# An antibody Fv against a YcfA family protein

An arginine, long and positively charged, stands where a strand gives way to a loop on this YcfA family protein from Actinomycetota. The starting antibody was modelled against that loop and its surroundings. All structures and binding effects described here were computed, not measured.

Target: MGTKTSFPALKPAQLMAVLQREPLAYEIVRQRGSHRRLRSRNGHPDIGFSFHGGITLPPGLVRKVLVGDVGLSEDVARSLL

Starting design: VH: QVQLVQSGAEVKKPGSSVKVSCKASGGTFSSFVISWVRQAPGQGLEWMGWIVSLTGRTNYAQKFQGRVIITADESSNTAYMELNSLKSEDTAVYYCAKNPRERVGGGRYRTLWLLGIWGQGTMVTVSS VL: DIVLTQTPLSLPVSLGDQASISCRSSQSLLDFNGNNYLHWYLQKPGQSPKLLIYKASNRLSGVPDRFSGSGSGTDFTLKISRVEAEDLGVYFCSQNTYTLTYTFGAGTKLELK

Predicted starting complex, target first:
């Protein structure tokens, strides 16, 4: 009963890993406390990332980061997870 | 290893447009950045812009803003550069170039933020 | 925009000479992570540019060790310890640090005396 439209919940470290590996290739370019500014080495928009700790990020927030902030289609975003 | 193969030389009249293609082969293209760089005869290199194939996001050098259109067709692994309102000073070799990827272990890759893989070039001559 | 100034613009040499090419940037190319986003290319006559050195000092696989890059911030140098005939051509420095755009120096033509 999996759905092709759902996003997983992820720990902050898991989402950061998705952002940092191919094809997104983000790197931290500025950090003040918990607030990080990320820049893609593969031309994706600069984004902010302020999530820390072990609190699981809900599916809607994972989607908002990948689709909203990065600008991926939903299908492409899910293919990276 | 990725190869970039460009379309053939073109002779154009002033005021017309040219569209040069750049087909990537020999690798995975789930995401790539293709840049266009030109070189007038006897001159240096001039970056024109890039496209992120995955999203269609573009960035153009200010000099070419309004005259250049860069597009990509992810399904055919082909990028295109169209330059409009051609003038004689647009006579140049036009190159496409791609960011290379290097393996970093564990089946993972890192994109090198640089123009590491170049097409063979396409001569565009603009003359009356 | 970041301006890259190469010197000299022409460098006549004899085979076996050491060659040294300078690239100066109008702004620092050093990023938050300690990387210098300055790269060196060689363009031989009739050919596409080829990457030699990336991030100031890293030789691309297959580039002979007689090529070395050094420098940080605004001042960078490419050295060739013993010039060979295959090294002749035009050397460009390039940067891509701040705007996700690329700029190039004007080039240094390495040519025989």
């Amino acid at each position: 009963m999996g759905t092709k439209t759902s996003f997983p919940a992820l720990k902050p470290a898991q989402l950061m890993a998705v952002l940092q590996r191919e094809p997104l290739a983000y790197e931290i370019v500025r950090q003040r406390g918990s607030h990080r500014r990320l820049r893609s080495r593969n031309g994706h928009p600069d984004i902010g990332f302020s999530f820390h700790g072990g609190i699981t990020l809900p599916p809607g927030l994972v989607r908002k980061v990948l689709v909203g902030d990065v600008g991926l289609s939903e299908d492409v975003a899910r293919s990276l997870l | 290893q990725v190869q970039l193969v460009q379309s053939g030389a073109e002779v154009k009249k002033p005021g017309s447009s040219v569209k040069v293609s750049c087909k990537a082969s020999g690798g995975t293209f789930s995401s790539f950045v293709i840049s266009w760089v030109r070189q007038a005869p006897g001159q240096g290199l001039e970056w024109m812009g890039w496209i992120v194939s995955l999203t269609g996001r573009t960035n153009y050098a200010q000099k070419f803003q309004g005259r250049v259109i860069i597009t990509a067709d992810e399904s055919s692994n082909t990028a295109y550069m169209e330059l409009n309102s051609l003038k004689s000073e647009d006579t140049a070799v036009y190159y496409c170039a791609k960011n290379p990827r290097e393996r970093v272990g564990g089946g993972r890759y890192r994109t090198l933020w640089l123009l590491g893989i170049w097409g063979q070039g396409t001569m565009v001559t603009v003359s009356s | 925009d970041i301006v890259l100034t190469q010197t000299p613009l022409s460098l006549p040499v004899s085979l076996g000479d050491q060659a040294s090419i300078s690239c100066r940037s109008s702004q620092s190319l050093l990023d938050f992570n300690g990387n210098n986003y300055l790269h060196w290319y060689l363009q031989k006559p009739g050919q596409s540019p080829k990457l030699l050195i990336y991030k100031a000092s890293n030789r691309l696989s297959g580039v002979p060790d007689r090529f070395s890059g050094s420098g940080s911030g605004t001042d960078f140098t490419l050295k060739i310890s013993r010039v060979e005939a295959e090294d002749l051509g035009v050397y460009f420095c390039s940067q891509n640090t701040y705007t996700l755009t690329y700029t190039f120096g004007a080039g240094t033509k390495l040519e025989l005396k």

Binder residues are marked heavy or light and numbered sequentially along each chain. Unmarked residues, such as that arginine, Arg41, are the target's. Each mutant was compared with the parent, the best design up to that point.

## Around the Arg41 loop

The first mutant changed heavy arginine 57 to isoleucine and light threonine 97 to glutamate. The arginine had hydrogen-bonded to the Gly43 backbone and rested against Pro45; the threonine had no steady partner. The predicted loss was large. No reliable pose emerged, perhaps because isoleucine's side chain cannot donate that bond.

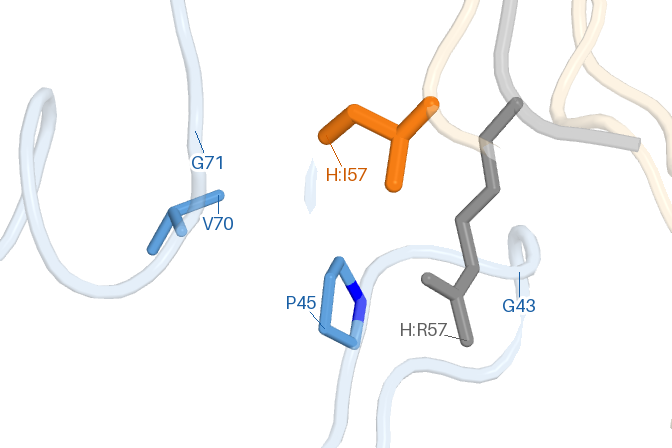
Heavy arginine 57 to isoleucine near Gly43 and Pro45, with the old side chain gray, the new orange and the target blue. Each close-up shows one of several predicted models, with close polar atoms joined by dashes; the discussion ignores those that don't recur across predictions.

Next, light phenylalanine 32 to leucine accompanied light tyrosine 37 to phenylalanine. The original rings had lain against Val29 and Arg41, respectively. This mutant came out far behind in the prediction. Its placement was uncertain, and the missing tyrosine hydroxyl is one possible cause.

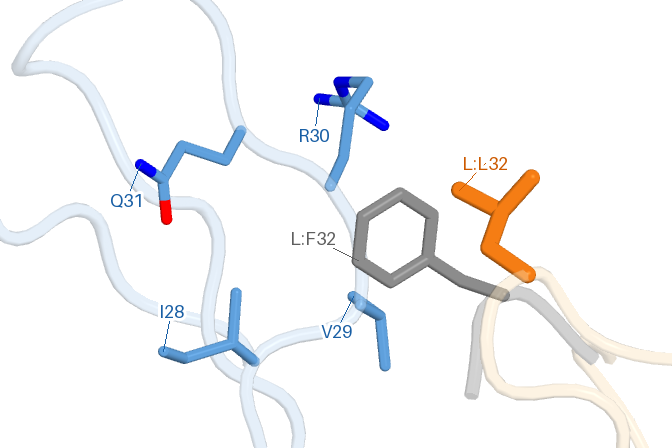
Light phenylalanine 32 to leucine near Val29, overlaid on the parent's pose.

The same contacts were probed with light phenylalanine 32 to glycine and light tyrosine 37 to tryptophan. Predicted binding fell sharply, leaving no dependable pose. Glycine offers Val29 no side chain, and tryptophan may have crowded Arg41.

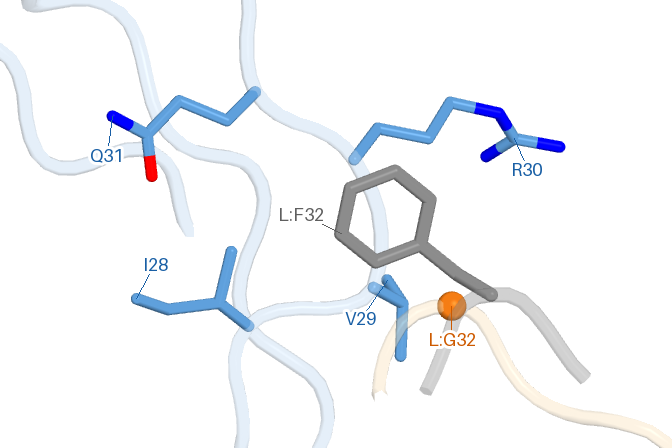
Light phenylalanine 32 to glycine beside Ile28 and Val29.

Light tyrosine 98 to lysine and light leucine 100 to asparagine replaced residues that, respectively, grazed and pressed against Arg39. The pair was predicted to impair binding. With the pose unresolved, charge repulsion and lost nonpolar contact both remained plausible explanations.

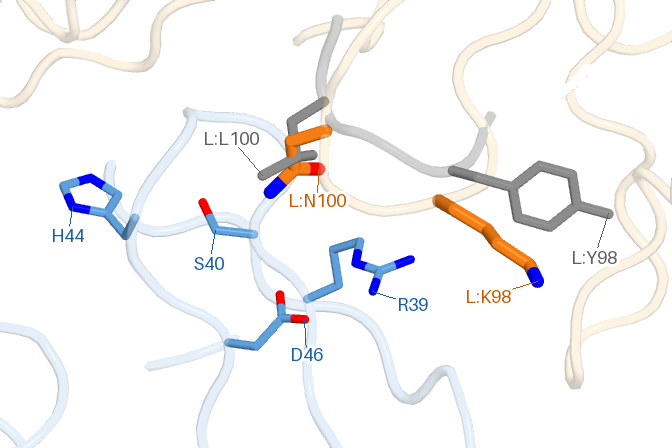
Light tyrosine 98 to lysine and light leucine 100 to asparagine near Arg39 and Ser40.

Heavy arginine 57 to threonine revisited the Gly43 contact, together with light aspartate 31 to serine. The aspartate had formed a salt bridge with Arg41 while sitting near the like-charged Glu27. A large predicted loss followed, without a trustworthy pose. Any relief from repulsion was probably outweighed by losing the salt bridge, the arginine's reach, or both.

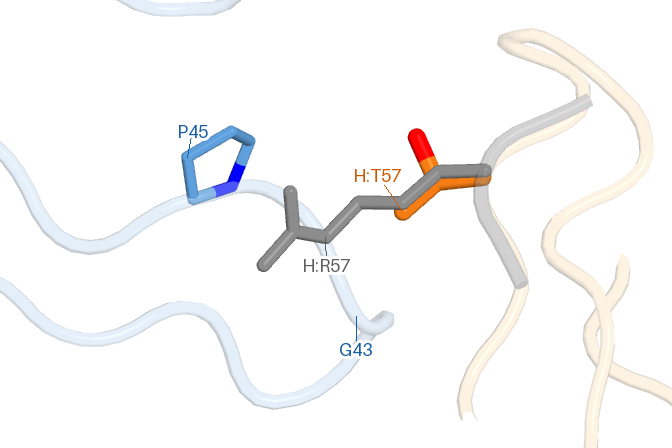
Heavy arginine 57 to threonine near Gly43 and Pro45, overlaid on the parent's pose.

## Heavy CDR3 and the light-chain loops

Heavy arginine 110 to leucine altered a residue that brushed Glu22, while light tyrosine 37 to valine removed the ring against Arg41. The mutant fell far behind in the prediction and could not be placed reliably. Leucine cannot complement glutamate's charge, and valine may be too short to support Arg41.

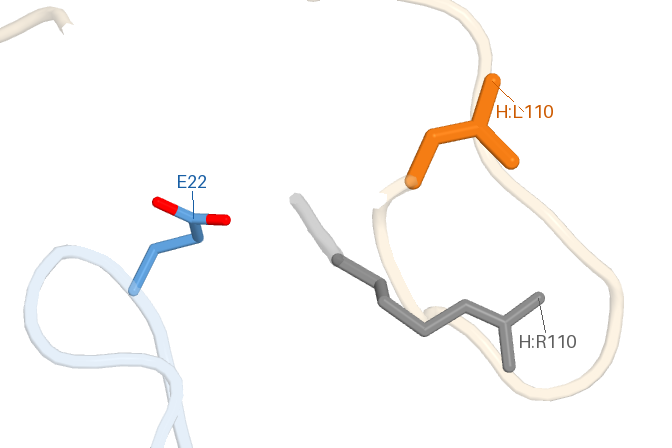
Heavy arginine 110 to leucine near Glu22, overlaid on the parent's pose.

Heavy tyrosine 109 to phenylalanine removed a hydroxyl from a residue skimming Glu22, and light phenylalanine 32 to tyrosine added one to the ring on Val29. The result was a predicted loss. The pose was uncertain, and the old contacts do not clearly explain why.

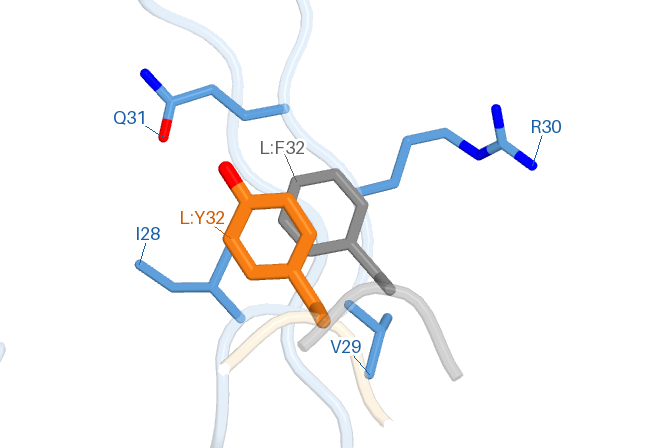
Light phenylalanine 32 to tyrosine near Val29 and Arg30.

Heavy threonine 111 to arginine came with heavy tryptophan 113 to lysine. The threonine had hydrogen-bonded to Glu22 through backbone and side chain; the tryptophan had leaned on Arg39 and Arg41. These substitutions came out behind in the prediction. No convincing pose remained, possibly because lysine brought positive charge toward the arginines.

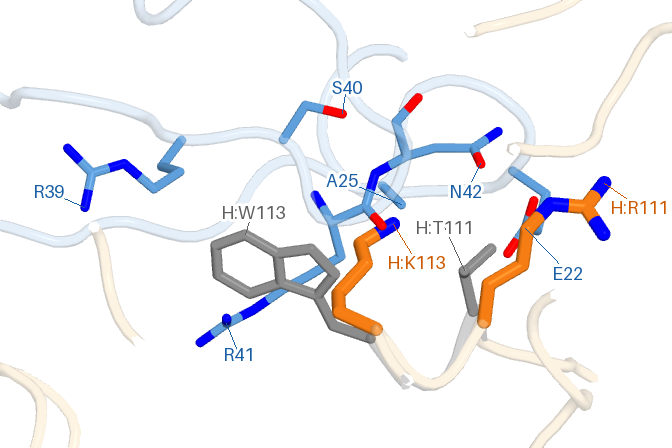
Heavy tryptophan 113 to lysine and heavy threonine 111 to arginine near Glu22, Arg39 and Arg41, overlaid on the parent's pose.

Heavy tryptophan 113 to tyrosine changed that same arginine-facing ring, alongside light phenylalanine 32 to isoleucine at Val29. This brought a predicted gain, and the mutant became the parent. The tyrosine lay against Ala25, Arg41 and Asn42, the isoleucine kept the Val29 contact, and light Asn96 and light Thr97 gained backbone hydrogen bonds to Arg41. Smaller side chains may have let Arg41 settle closer to light CDR3, though neither substitution was tested alone.

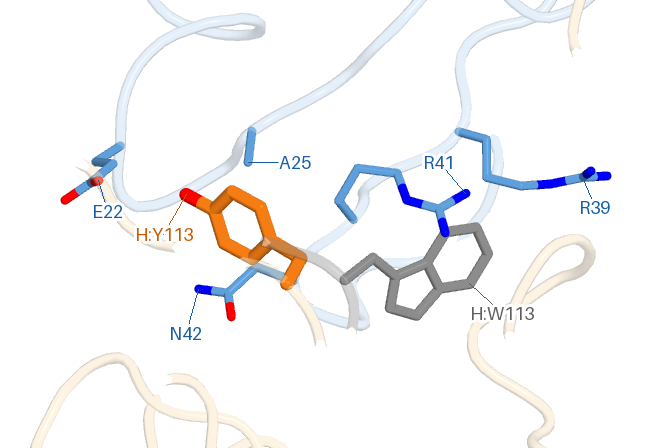
Heavy tryptophan 113 to tyrosine among Ala25, Arg39, Arg41 and Asn42.

Light asparagine 33 to isoleucine and light asparagine 96 to aspartate then changed residues making backbone hydrogen bonds with Ile28 and Arg41, respectively. The prediction put this mutant far behind, with no settled pose. Isoleucine lacks the amide that reached Ile28, and aspartate's charge may have been poorly accommodated despite the nearby arginine.

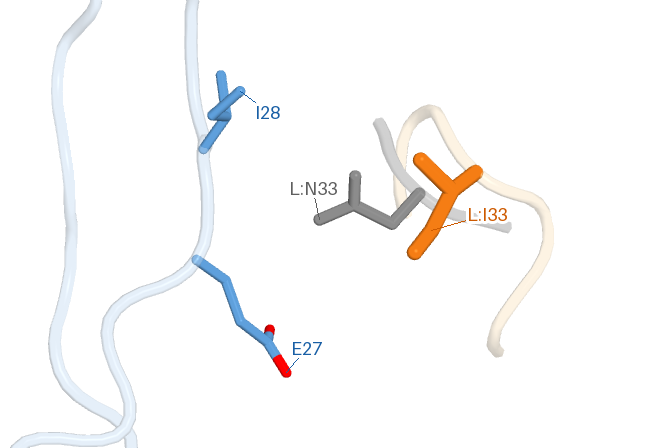
Light asparagine 33 to isoleucine near Glu27 and Ile28, overlaid on the parent's pose.

## Heavy CDR2 and its neighbours

Heavy threonine 55 to phenylalanine enlarged a residue in slight contact with His44, Gly71 and Leu72. Its companion, heavy threonine 111 to isoleucine, removed the hydroxyl bonded to Glu22. Together they were predicted to impair binding severely. The pose became uncertain; crowding or the lost hydrogen bond could account for this.

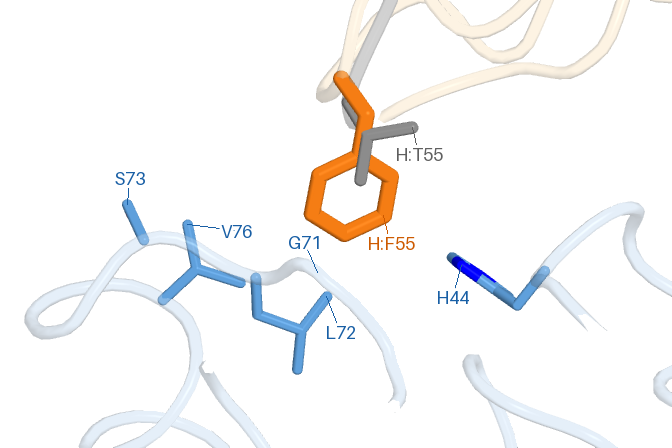
Heavy threonine 55 to phenylalanine near His44, Gly71 and Leu72, overlaid on the parent's pose.

Heavy valine 33 to threonine and heavy tryptophan 50 to histidine replaced residues resting on Asn42 and Gly43, respectively. The mutant came out ahead in the prediction and became the parent. The histidine lay against Asn42 and hydrogen-bonded to its backbone, while the threonine only grazed Glu22 and Asn42. Heavy Val52 shifted from Gly43 to Asn42 and His44; heavy Leu54 gained contact with Pro23 but left Val76, and heavy Arg57 left Pro45. A smaller, polar ring plausibly suited the loop's exposed backbone, although the credit belongs to the pair.

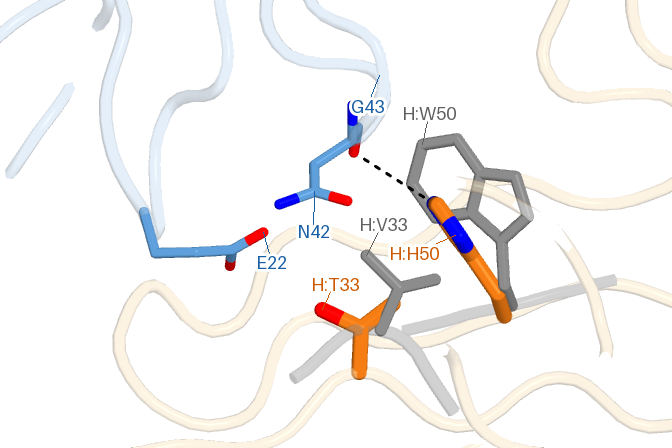
Heavy tryptophan 50 to histidine and heavy valine 33 to threonine near Asn42 and Gly43, with the old binder overlaid on the new pose.

Heavy threonine 55 to leucine was combined with heavy arginine 108 to tyrosine. By now the threonine nestled against Pro23, His44 and Leu72 and hydrogen-bonded to His44; the arginine had no consistent contact. There was a large predicted loss and no credible pose. As with phenylalanine, added bulk and a missing hydroxyl may have been responsible.

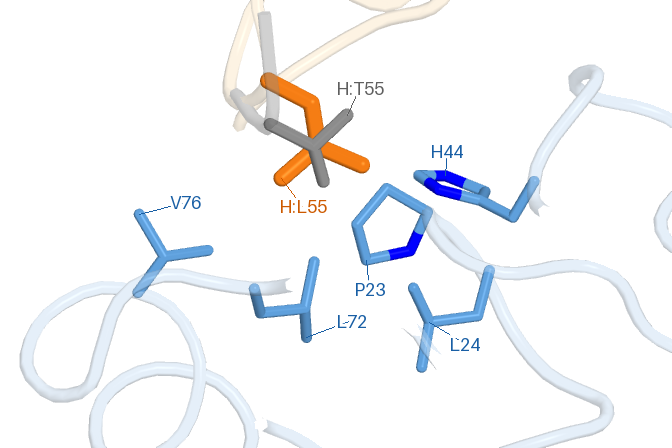
Heavy threonine 55 to leucine near Pro23, His44 and Leu72.

## The light chain at Arg41 and Val29

Light tyrosine 37 to tryptophan and light asparagine 96 to leucine altered the ring against Arg41 and a residue whose backbone bonded to it. Predicted binding dropped steeply, and the pose was unresolved. Every replacement of this tyrosine had accompanied a loss, suggesting a particular fit, though none was tested alone.

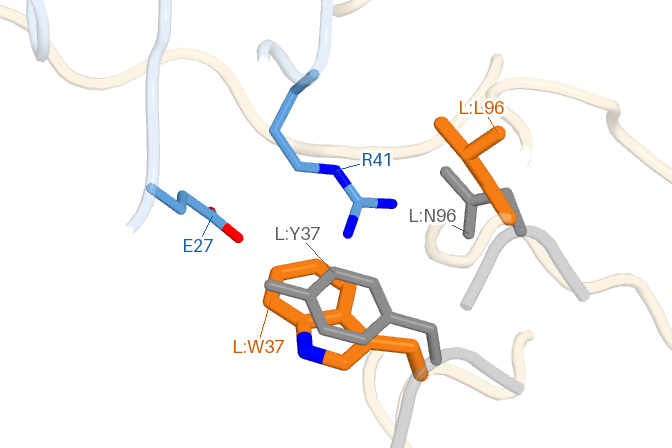
Light tyrosine 37 to tryptophan and light asparagine 96 to leucine near Glu27 and Arg41, overlaid on the parent's pose.

Light isoleucine 32 to leucine reshaped the residue on Val29, while light leucine 100 to valine shortened one touching Arg41, Asn42 and Gly43. The pair was predicted to improve binding and was kept. Leucine still met Val29, valine retained Asn42 and Gly43, and heavy Arg57 regained Pro45. The loop may have seated more closely, but these contacts explain little. Leucine's acceptance here suggests that the second mutant suffered from losing light Tyr37, although the parents differed.

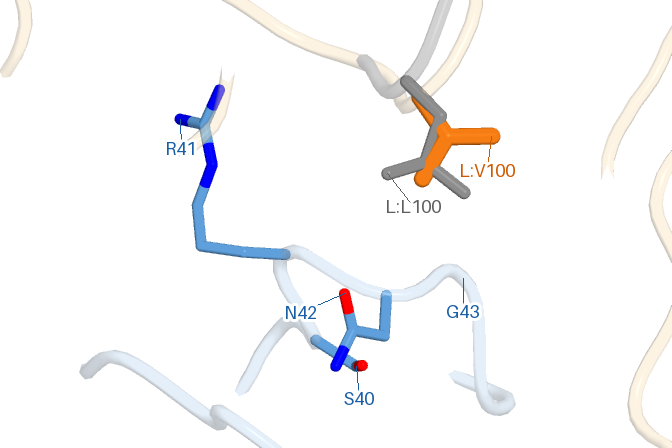
Light leucine 100 to valine beside Arg41, Asn42 and Gly43.

## The whole interface

That mutant was the best overall, far ahead of the start in the prediction and with a confidently modelled interface. It carried heavy Thr33, His50 and Tyr113, and light Leu32 and Val100.

Final design: VH: QVQLVQSGAEVKKPGSSVKVSCKASGGTFSSFTISWVRQAPGQGLEWMGHIVSLTGRTNYAQKFQGRVIITADESSNTAYMELNSLKSEDTAVYYCAKNPRERVGGGRYRTLYLLGIWGQGTMVTVSS VL: DIVLTQTPLSLPVSLGDQASISCRSSQSLLDLNGNNYLHWYLQKPGQSPKLLIYKASNRLSGVPDRFSGSGSGTDFTLKISRVEAEDLGVYFCSQNTYTVTYTFGAGTKLELK

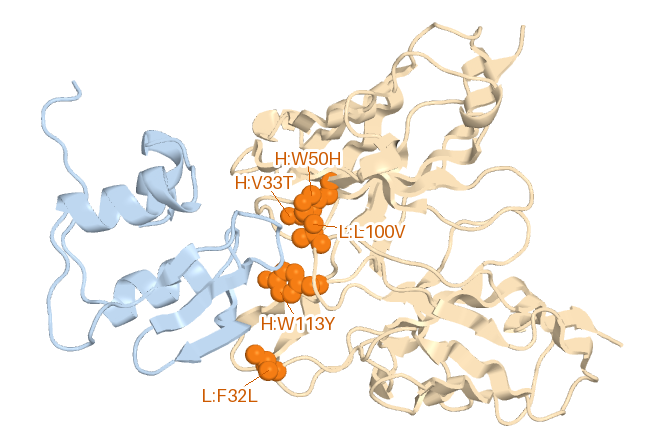
The final complex, with the target pale blue, the binder pale orange and side chains that differ from the start as orange spheres.

The predictions favor a binder that encloses the loop from Arg41 to Pro45. Arg41 is best flanked by tyrosines at light 37 and heavy 113, with a backbone hydrogen bond from light Asn96. The backbone of Asn42 and Gly43 suits polar partners: heavy His50, Arg57 and Asn59. Small hydroxyl-bearing threonines at heavy 55 and 111 serve His44 and Glu22. Modest aliphatic side chains complete the fit, with heavy Val52 and light Val100 on the loop, heavy Leu54 on Pro23 and light Leu32 on Val29.

Because substitutions came in pairs, the cautions are tentative. The predictions disfavor replacing light Tyr37, shortening heavy Arg57, enlarging either threonine, adding lysine near the target's arginines, and trading hydrogen-bonding side chains for nonpolar ones.